The binder, a nanobody, covers a surface made of a helix, neighbouring strands and several loops, where nonpolar side chains lie among charged ones. This surface belongs to the UPF0235 protein tsr1994 of Thermosynechococcus vestitus.

Target sequence: MGKKHVIVKPNARQASVSITPAGQLLVTVRAPASDGQANQELIALLAAYFGVPKSRIQLVKGHTSRHKVIELLD

Starting binder: EVQLLESGGGEVQPGGSLRLSCAASGFTLRDYPISWYRQAPGKQREWVSVIVDESFISYAESVKGRFTISRDNAKNTLYLQMSSLRAEDTAVYYCVRREINGASYPDYVREYWGQGTLVTVKP

Backbone model:
């Protein structure tokens, strides 16, 4: 449907998800940034946060960047 | 206290339309993704739709093209406009707010559910 900008902070003590006033997702993950671990946790957290299966969440840009773009697949 | 109150359920003929409302109190609705779920008699709850904002919405395949999720942030209220209703849409409909509980192992969502509103589509 649409694309959502996400700012990801790895290596956090606690996971969190919030929506900024600008409409971006601000996500902290416990995983380190390396080897896609943060991306795997990001997708799991967003699936839980939205209440959808992980398969509906696609990381479309920023695989190696803290600034990412996701889509919800229908 | 976080509260979600569904309303607008009722009895409707096949092919008919109905608009459900979910009034939120104790929080600002636009700050969270809000979902609709439904539970038909004898079935498990199933996800219907989620809105994160007006440009980031998703629907279950079974309702796509027939249901529209929306919100009025000034009224702190979520809506589900249902059209082309079918007998299989008969269910109790719930709105749900989620947040991530990162302090617990494993990480999990905390959910806030309304009491539900019954939609009956006549055979």
């Amino acid at each position: 449907m649409g694309k959502k900008h996400v700012i990801v902070k790895p290596n956090a003590r606690q996971a969190s998800v919030s929506i900024t006033p600008a409409g971006q997702l601000l996500v902290t993950v416990r995983a380190p940034a390396s080897d896609g671990q943060a991306n795997q946790e990001l997708i799991a957290l967003l699936a839980a946060y939205f209440g959808v299966p992980k398969s509906r969440i696609q990381l479309v840009k920023g695989h190696t960047s803290r600034h990412k773009v996701i889509e919800l697949l229908d | 206290e976080v509260q979600l109150l569904e309303s607008g359920g009722g009895e409707v003929q096949p092919g008919g339309s109905l608009r459900l409302s979910c009034a939120a109190s104790g929080f600002t609705l636009r700050d969270y993704p809000i979902s609709w779920y439904r539970q038909a008699p004898g079935k498990q709850r199933e996800w219907v739709s989620v809105i994160v904002d007006e440009s980031f919405i998703s629907y279950a395949e079974s309702v796509k093209g027939r249901f529209t999720i929306s919100r009025d942030n000034a009224k702190n209220t979520l809506y589900l406009q249902m059209s082309s209703l079918r007998a299989e849409d008969t269910a109790v409909y719930y709105c749900v707010r989620r947040e991530i509980n990162g302090a617990s192992y494993p990480d999990y969502v905390r959910e806030y559910w309304g009491q539900g509103t019954l939609v009956t589509v006549k055979p």

All structures and binding outcomes here are a model's predictions, not measurements. Numbering runs sequentially along each chain, without an antibody scheme. Edits are always in the binder, and each variant is built from and compared with the reference, the best design so far.

Q: S58 in CDR2 hydrogen-bonds to target R56 and D74 and touches L72. What does S58R do?

A: It ranks worse. Arginine forms a salt bridge with target D74 and bonds to the L72 backbone, but these may not repay the lost bond to R56.

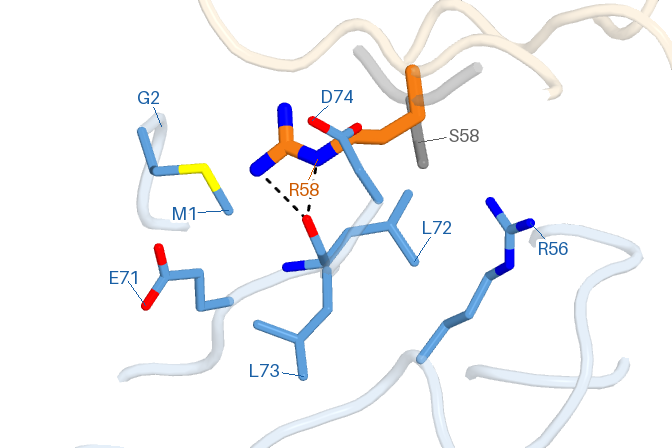
S58R near target R56, L72 and D74, with the old side chain gray, the new one orange and target residues blue. Dashes in these pictures mark polar contacts in a single prediction; the text goes by what most predictions agree on, which may be fewer bonds.

Q: I57 grazes target M1 and D74, while in CDR3, R98 lies against target Y49 and G51 and the G102 backbone bonds to target R30. How does I57R/R98K/G102A fare?

A: The predicted effect is negative. Alanine adds target Q14, but lysine loses Y49 and arginine finds no lasting partner. Their effects cannot be separated.

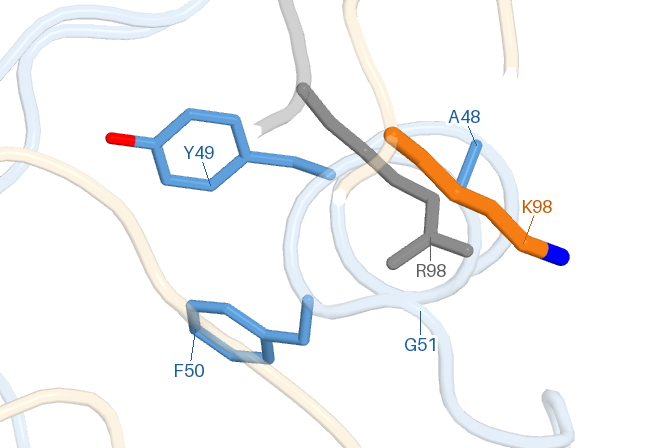
R98K beside target Y49 and G51.

Q: In CDR3, I100 nestles among target A15, V17, L45 and Y49; E99 brushes Y49, and A103 brushes target Q14 and R30. What follows from E99V/I100L/A103T?

A: A large predicted loss. The binder cannot be placed reliably, so no contacts explain it.

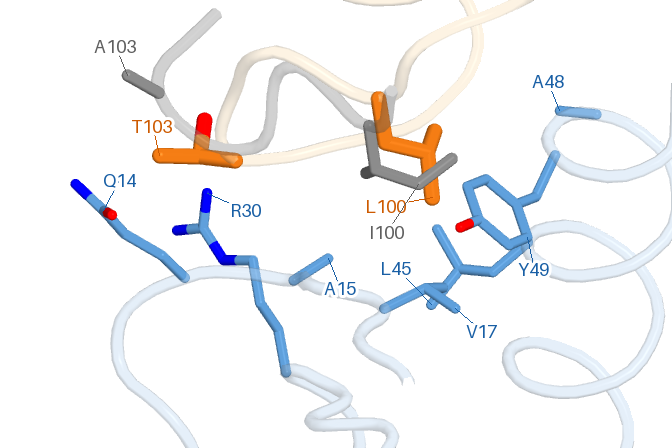
I100L and A103T near target V17, R30, L45 and Y49.

Q: P33 in CDR1 rests against target Y49 and F50. What happens with P33M?

A: It ranks far worse, with no dependable docking. The compact proline ring may fit these aromatics better than a long, flexible chain.

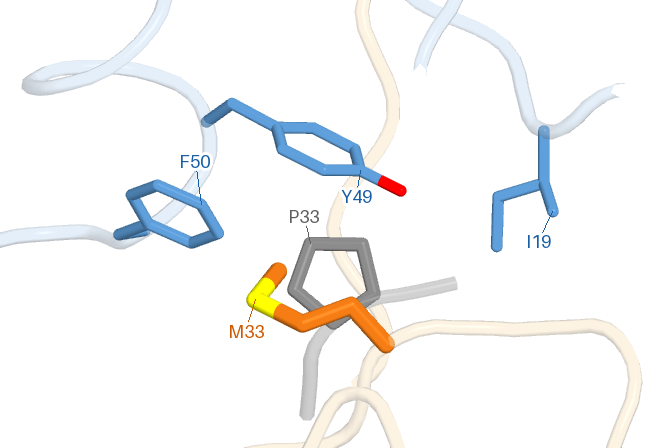
P33M beside target Y49 and F50.

Q: Binder P33, V50 and R98 together cover target Y49, F50 and G51. How does P33W/V50Q/R98Q compare?

A: It is predicted to be very harmful, and the binder's position becomes uncertain. Added bulk, buried polarity or lost charge could each contribute.

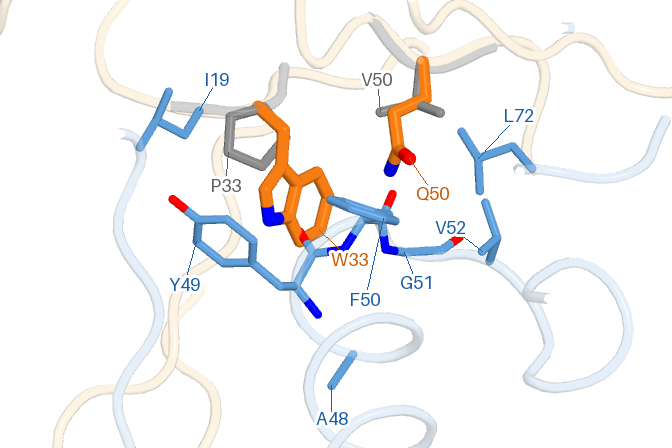
P33W and V50Q laid onto the earlier pose, near target Y49 and F50.

Q: I57 skims the target, the Y59 backbone bonds to target R56, and D107 in CDR3 pairs with target R30 near the like-charged E41. What does I57K/Y59D/D107W do?

A: It ranks better and becomes the reference. Tryptophan covers target A15, A44, L45 and A48, while position 59 keeps its bond and K57 stays peripheral. Burying this nonpolar patch plausibly helps, though this variant isolates no single edit.

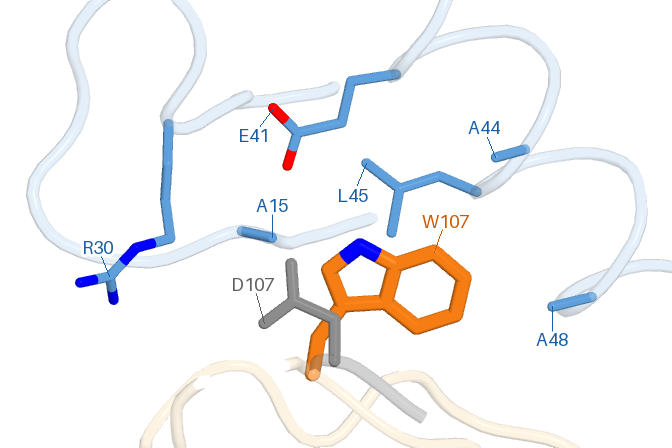
D107W among target A15, A44, L45 and A48.

Q: Binder R30 grazes target I19, W107 covers that nonpolar patch, and V109 touches target A48. What comes of R30E/W107E/V109I?

A: It is predicted to destabilize the complex greatly. Isoleucine still reaches target A48, but neither glutamate holds a contact. Uncovering the patch is one possible cause.

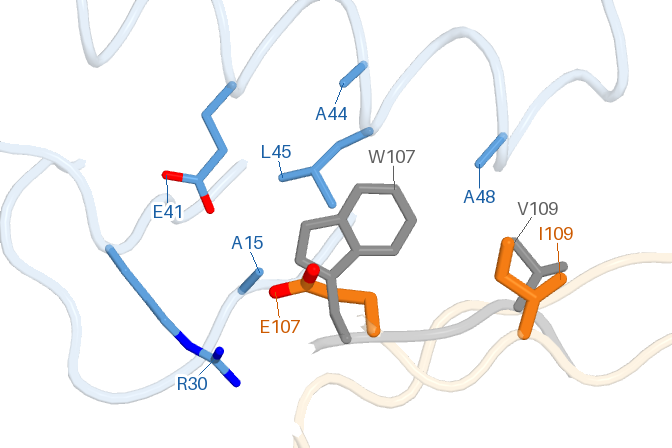
W107E and V109I near target A44, L45 and A48.

Q: R98 lies along target Y49 and G51, at the helix's end. How does R98D fare?

A: It ranks far worse and yields no trustworthy pose. A short, negative side chain probably suits the exposed backbone carbonyls there poorly.

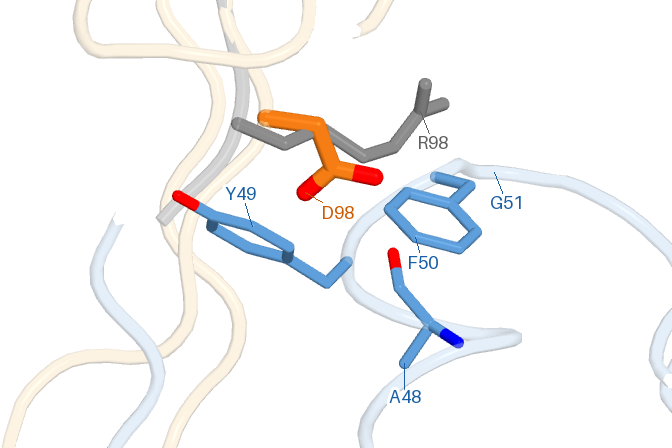
R98D laid onto the earlier pose, beside target A48, Y49 and G51.

Q: V50 in CDR2 presses against target F50. What is the effect of V50D?

A: The predicted effect is strongly negative, and the binding geometry is unresolved. Stripping water from a charge beside an aromatic ring is likely costly.

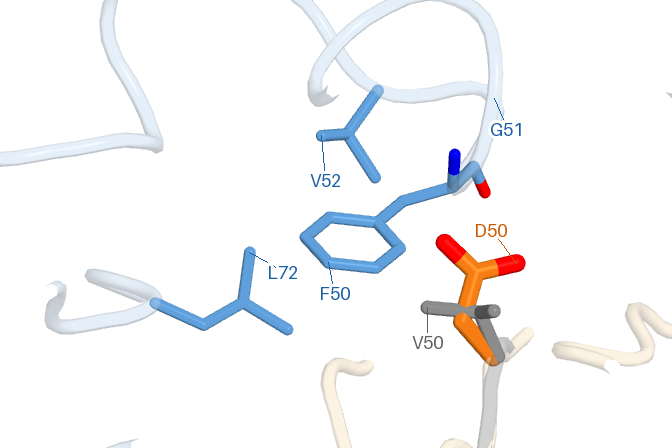
V50D laid onto the earlier pose, near target F50 and V52.

Q: D53 in CDR2 forms a salt bridge with target K4. What about D53P?

A: The predicted loss is large. Proline and binder E54 reach target I19, but the bridge disappears and binder F56 loses target K3, I70 and E71. Proline may distort the loop besides removing the charge.

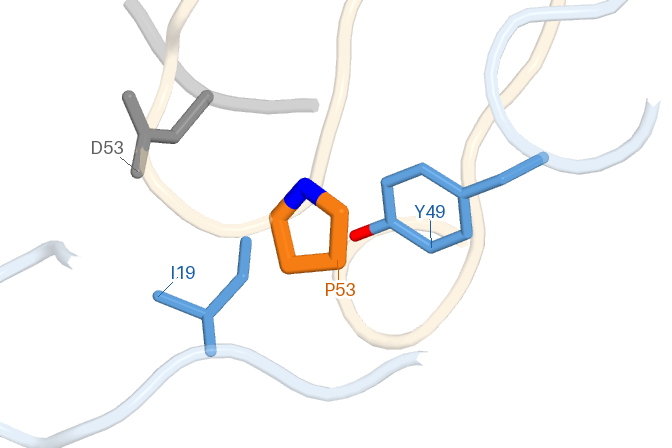
D53P near target I19 and Y49, with the old binder laid onto the new pose.

Q: P33 and R98 flank target Y49, and G102 lightly meets target Q14, A15 and R30. Where does P33A/R98Y/G102D rank?

A: Far worse. Alanine keeps proline's partners, tyrosine adds target F50, and aspartate gains a salt bridge with target R30. The contacts do not explain this result.

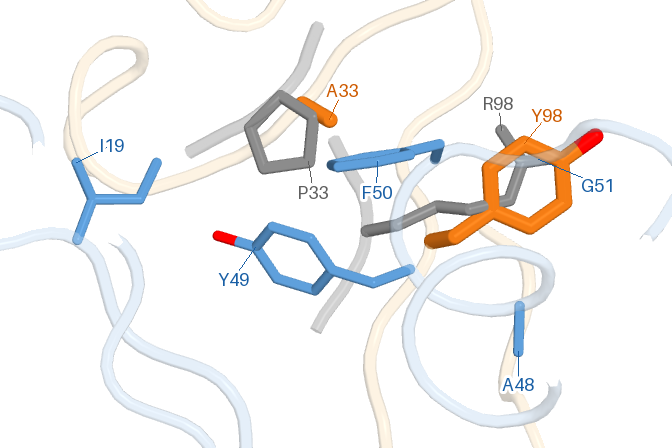
R98Y and P33A beside target Y49, F50 and G51.

Q: F56 in CDR2 sits among target G2, K3, K4, F50, I70, E71 and L72. What does F56Y do?

A: It is predicted to be very harmful, although tyrosine keeps those neighbours and bonds to the backbone of target I70 and L72. Perhaps accommodating the hydroxyl costs more than its bonds return.

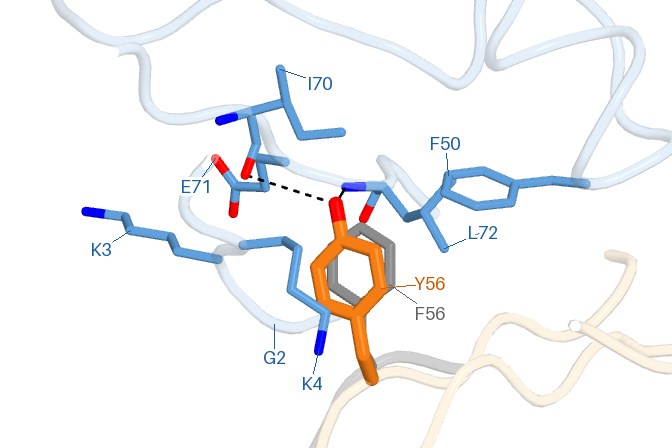
F56Y among target K4, F50, I70 and L72.

Q: R98 reaches target Y49 and G51. How does R98V compare?

A: It ranks worse. Valine touches only target A48, and contacts shift elsewhere, suggesting that arginine's reach matters.

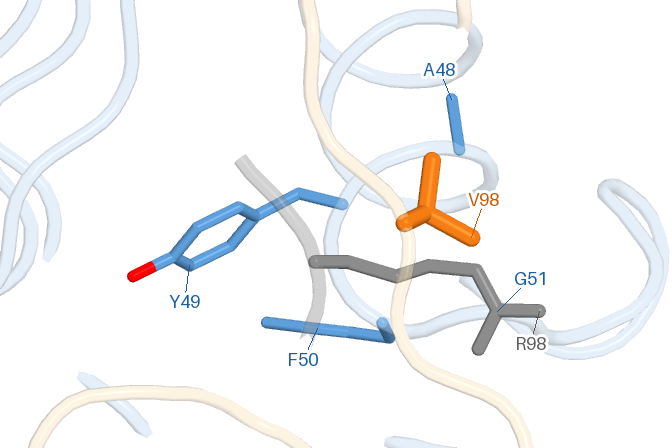
R98V near target A48, Y49 and G51.

Q: S58 bonds to target R56 and D74 while touching L72. What happens with S58N?

A: It brings a predicted gain and is carried into the reference. Asparagine retains target R56 and L72 and trades the D74 bond for one to the L73 backbone. Its amide may span this site more comfortably.

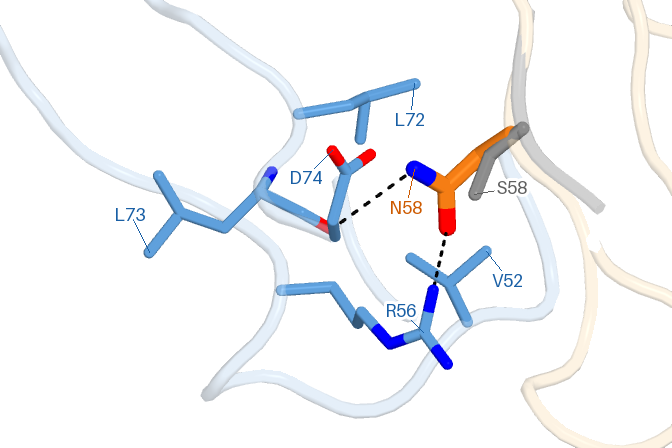
S58N near target R56, L72 and L73.

Q: N58 links target R56 and the L73 backbone. What follows from N58I?

A: It is predicted to destabilize the complex. Isoleucine touches target R56 and L72 without hydrogen bonds, and binder D59 loses its bond to R56. Polar bonding here appears valuable.

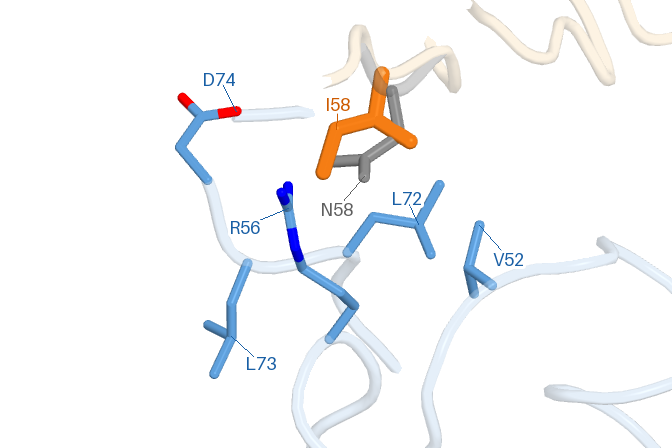
N58I beside target R56, L72 and L73.

Q: W107 lies over target A15, A44, L45 and A48. How does the reversion W107D fare?

A: It ranks far worse. Aspartate makes no persistent contact. This single edit supports the inference that tryptophan contributes by burying the patch.

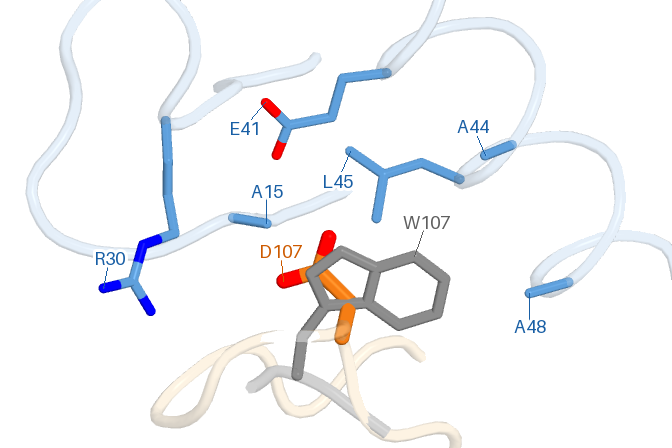
W107D near target A15, A44, L45 and A48.

Q: Y32 brushes target I19 and Y49, I100 contacts target V17, L45, A48 and Y49, and Y105 leans on target R30. What does Y32K/I100W/Y105F do?

A: The predicted effect is strongly negative. Tryptophan keeps target L45 but otherwise shifts to A15 and S16, lysine lacks a stable partner, and phenylalanine stays on target R30. Bonds to target R56 also vanish, possibly because added bulk displaces the binder, but no edit is isolated.

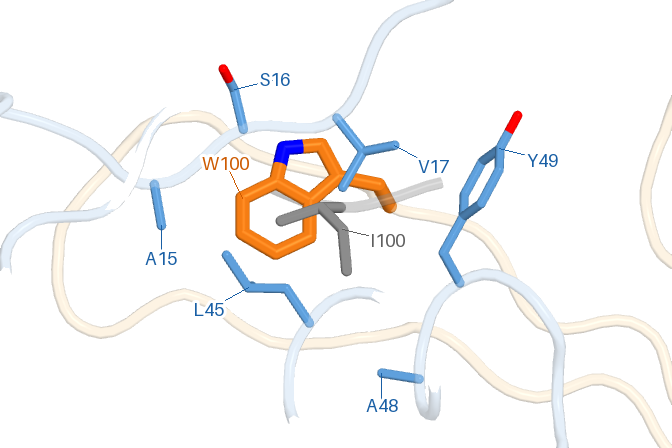
I100W among target A15, S16, V17 and L45.

Q: Y105 in CDR3 rests on target R30. What is the effect of Y105R?

A: It is predicted to be harmless, ranking about the same, and the reference stands. Arginine still touches target R30 despite their like charges, which water may screen.

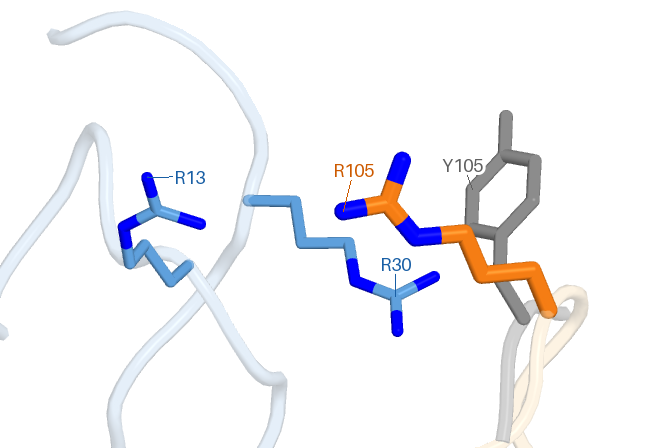
Y105R near target R13 and R30.

The best design carries I57K/S58N/Y59D/D107W and ranks far better than the start in predicted binding.

Final binder: EVQLLESGGGEVQPGGSLRLSCAASGFTLRDYPISWYRQAPGKQREWVSVIVDESFKNDAESVKGRFTISRDNAKNTLYLQMSSLRAEDTAVYYCVRREINGASYPWYVREYWGQGTLVTVKP

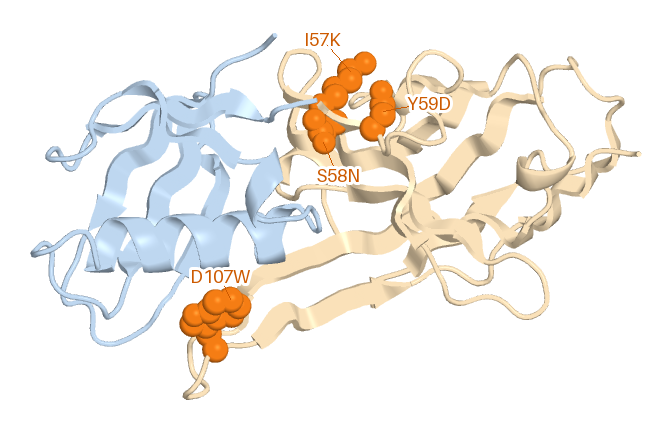
The final complex, with the target pale blue, the binder pale orange and side chains that differ from the start as orange spheres.

The predictions favor close-fitting nonpolar side chains along the target helix: binder P33, V50 and V52 around target F50, I100 against target V17, L45 and Y49, and the broad ring of W107 over target A15, A44, L45 and A48. Against the target strands, they prefer an unadorned phenylalanine at binder position 56.

Around this core they favor specific polar partners: acidic D53 for target K4, a compact hydrogen-bonding residue such as N58 for target R56, and the long R98 at the helix's end. Binder position 59 bonds through its backbone, and 105 accepts tyrosine or arginine. They disfavor acidic residues at binder positions 50, 98 and 107, bulk at 33, proline at 53, a hydroxyl at 56, and arginine or isoleucine at 58, even where an edit adds contacts.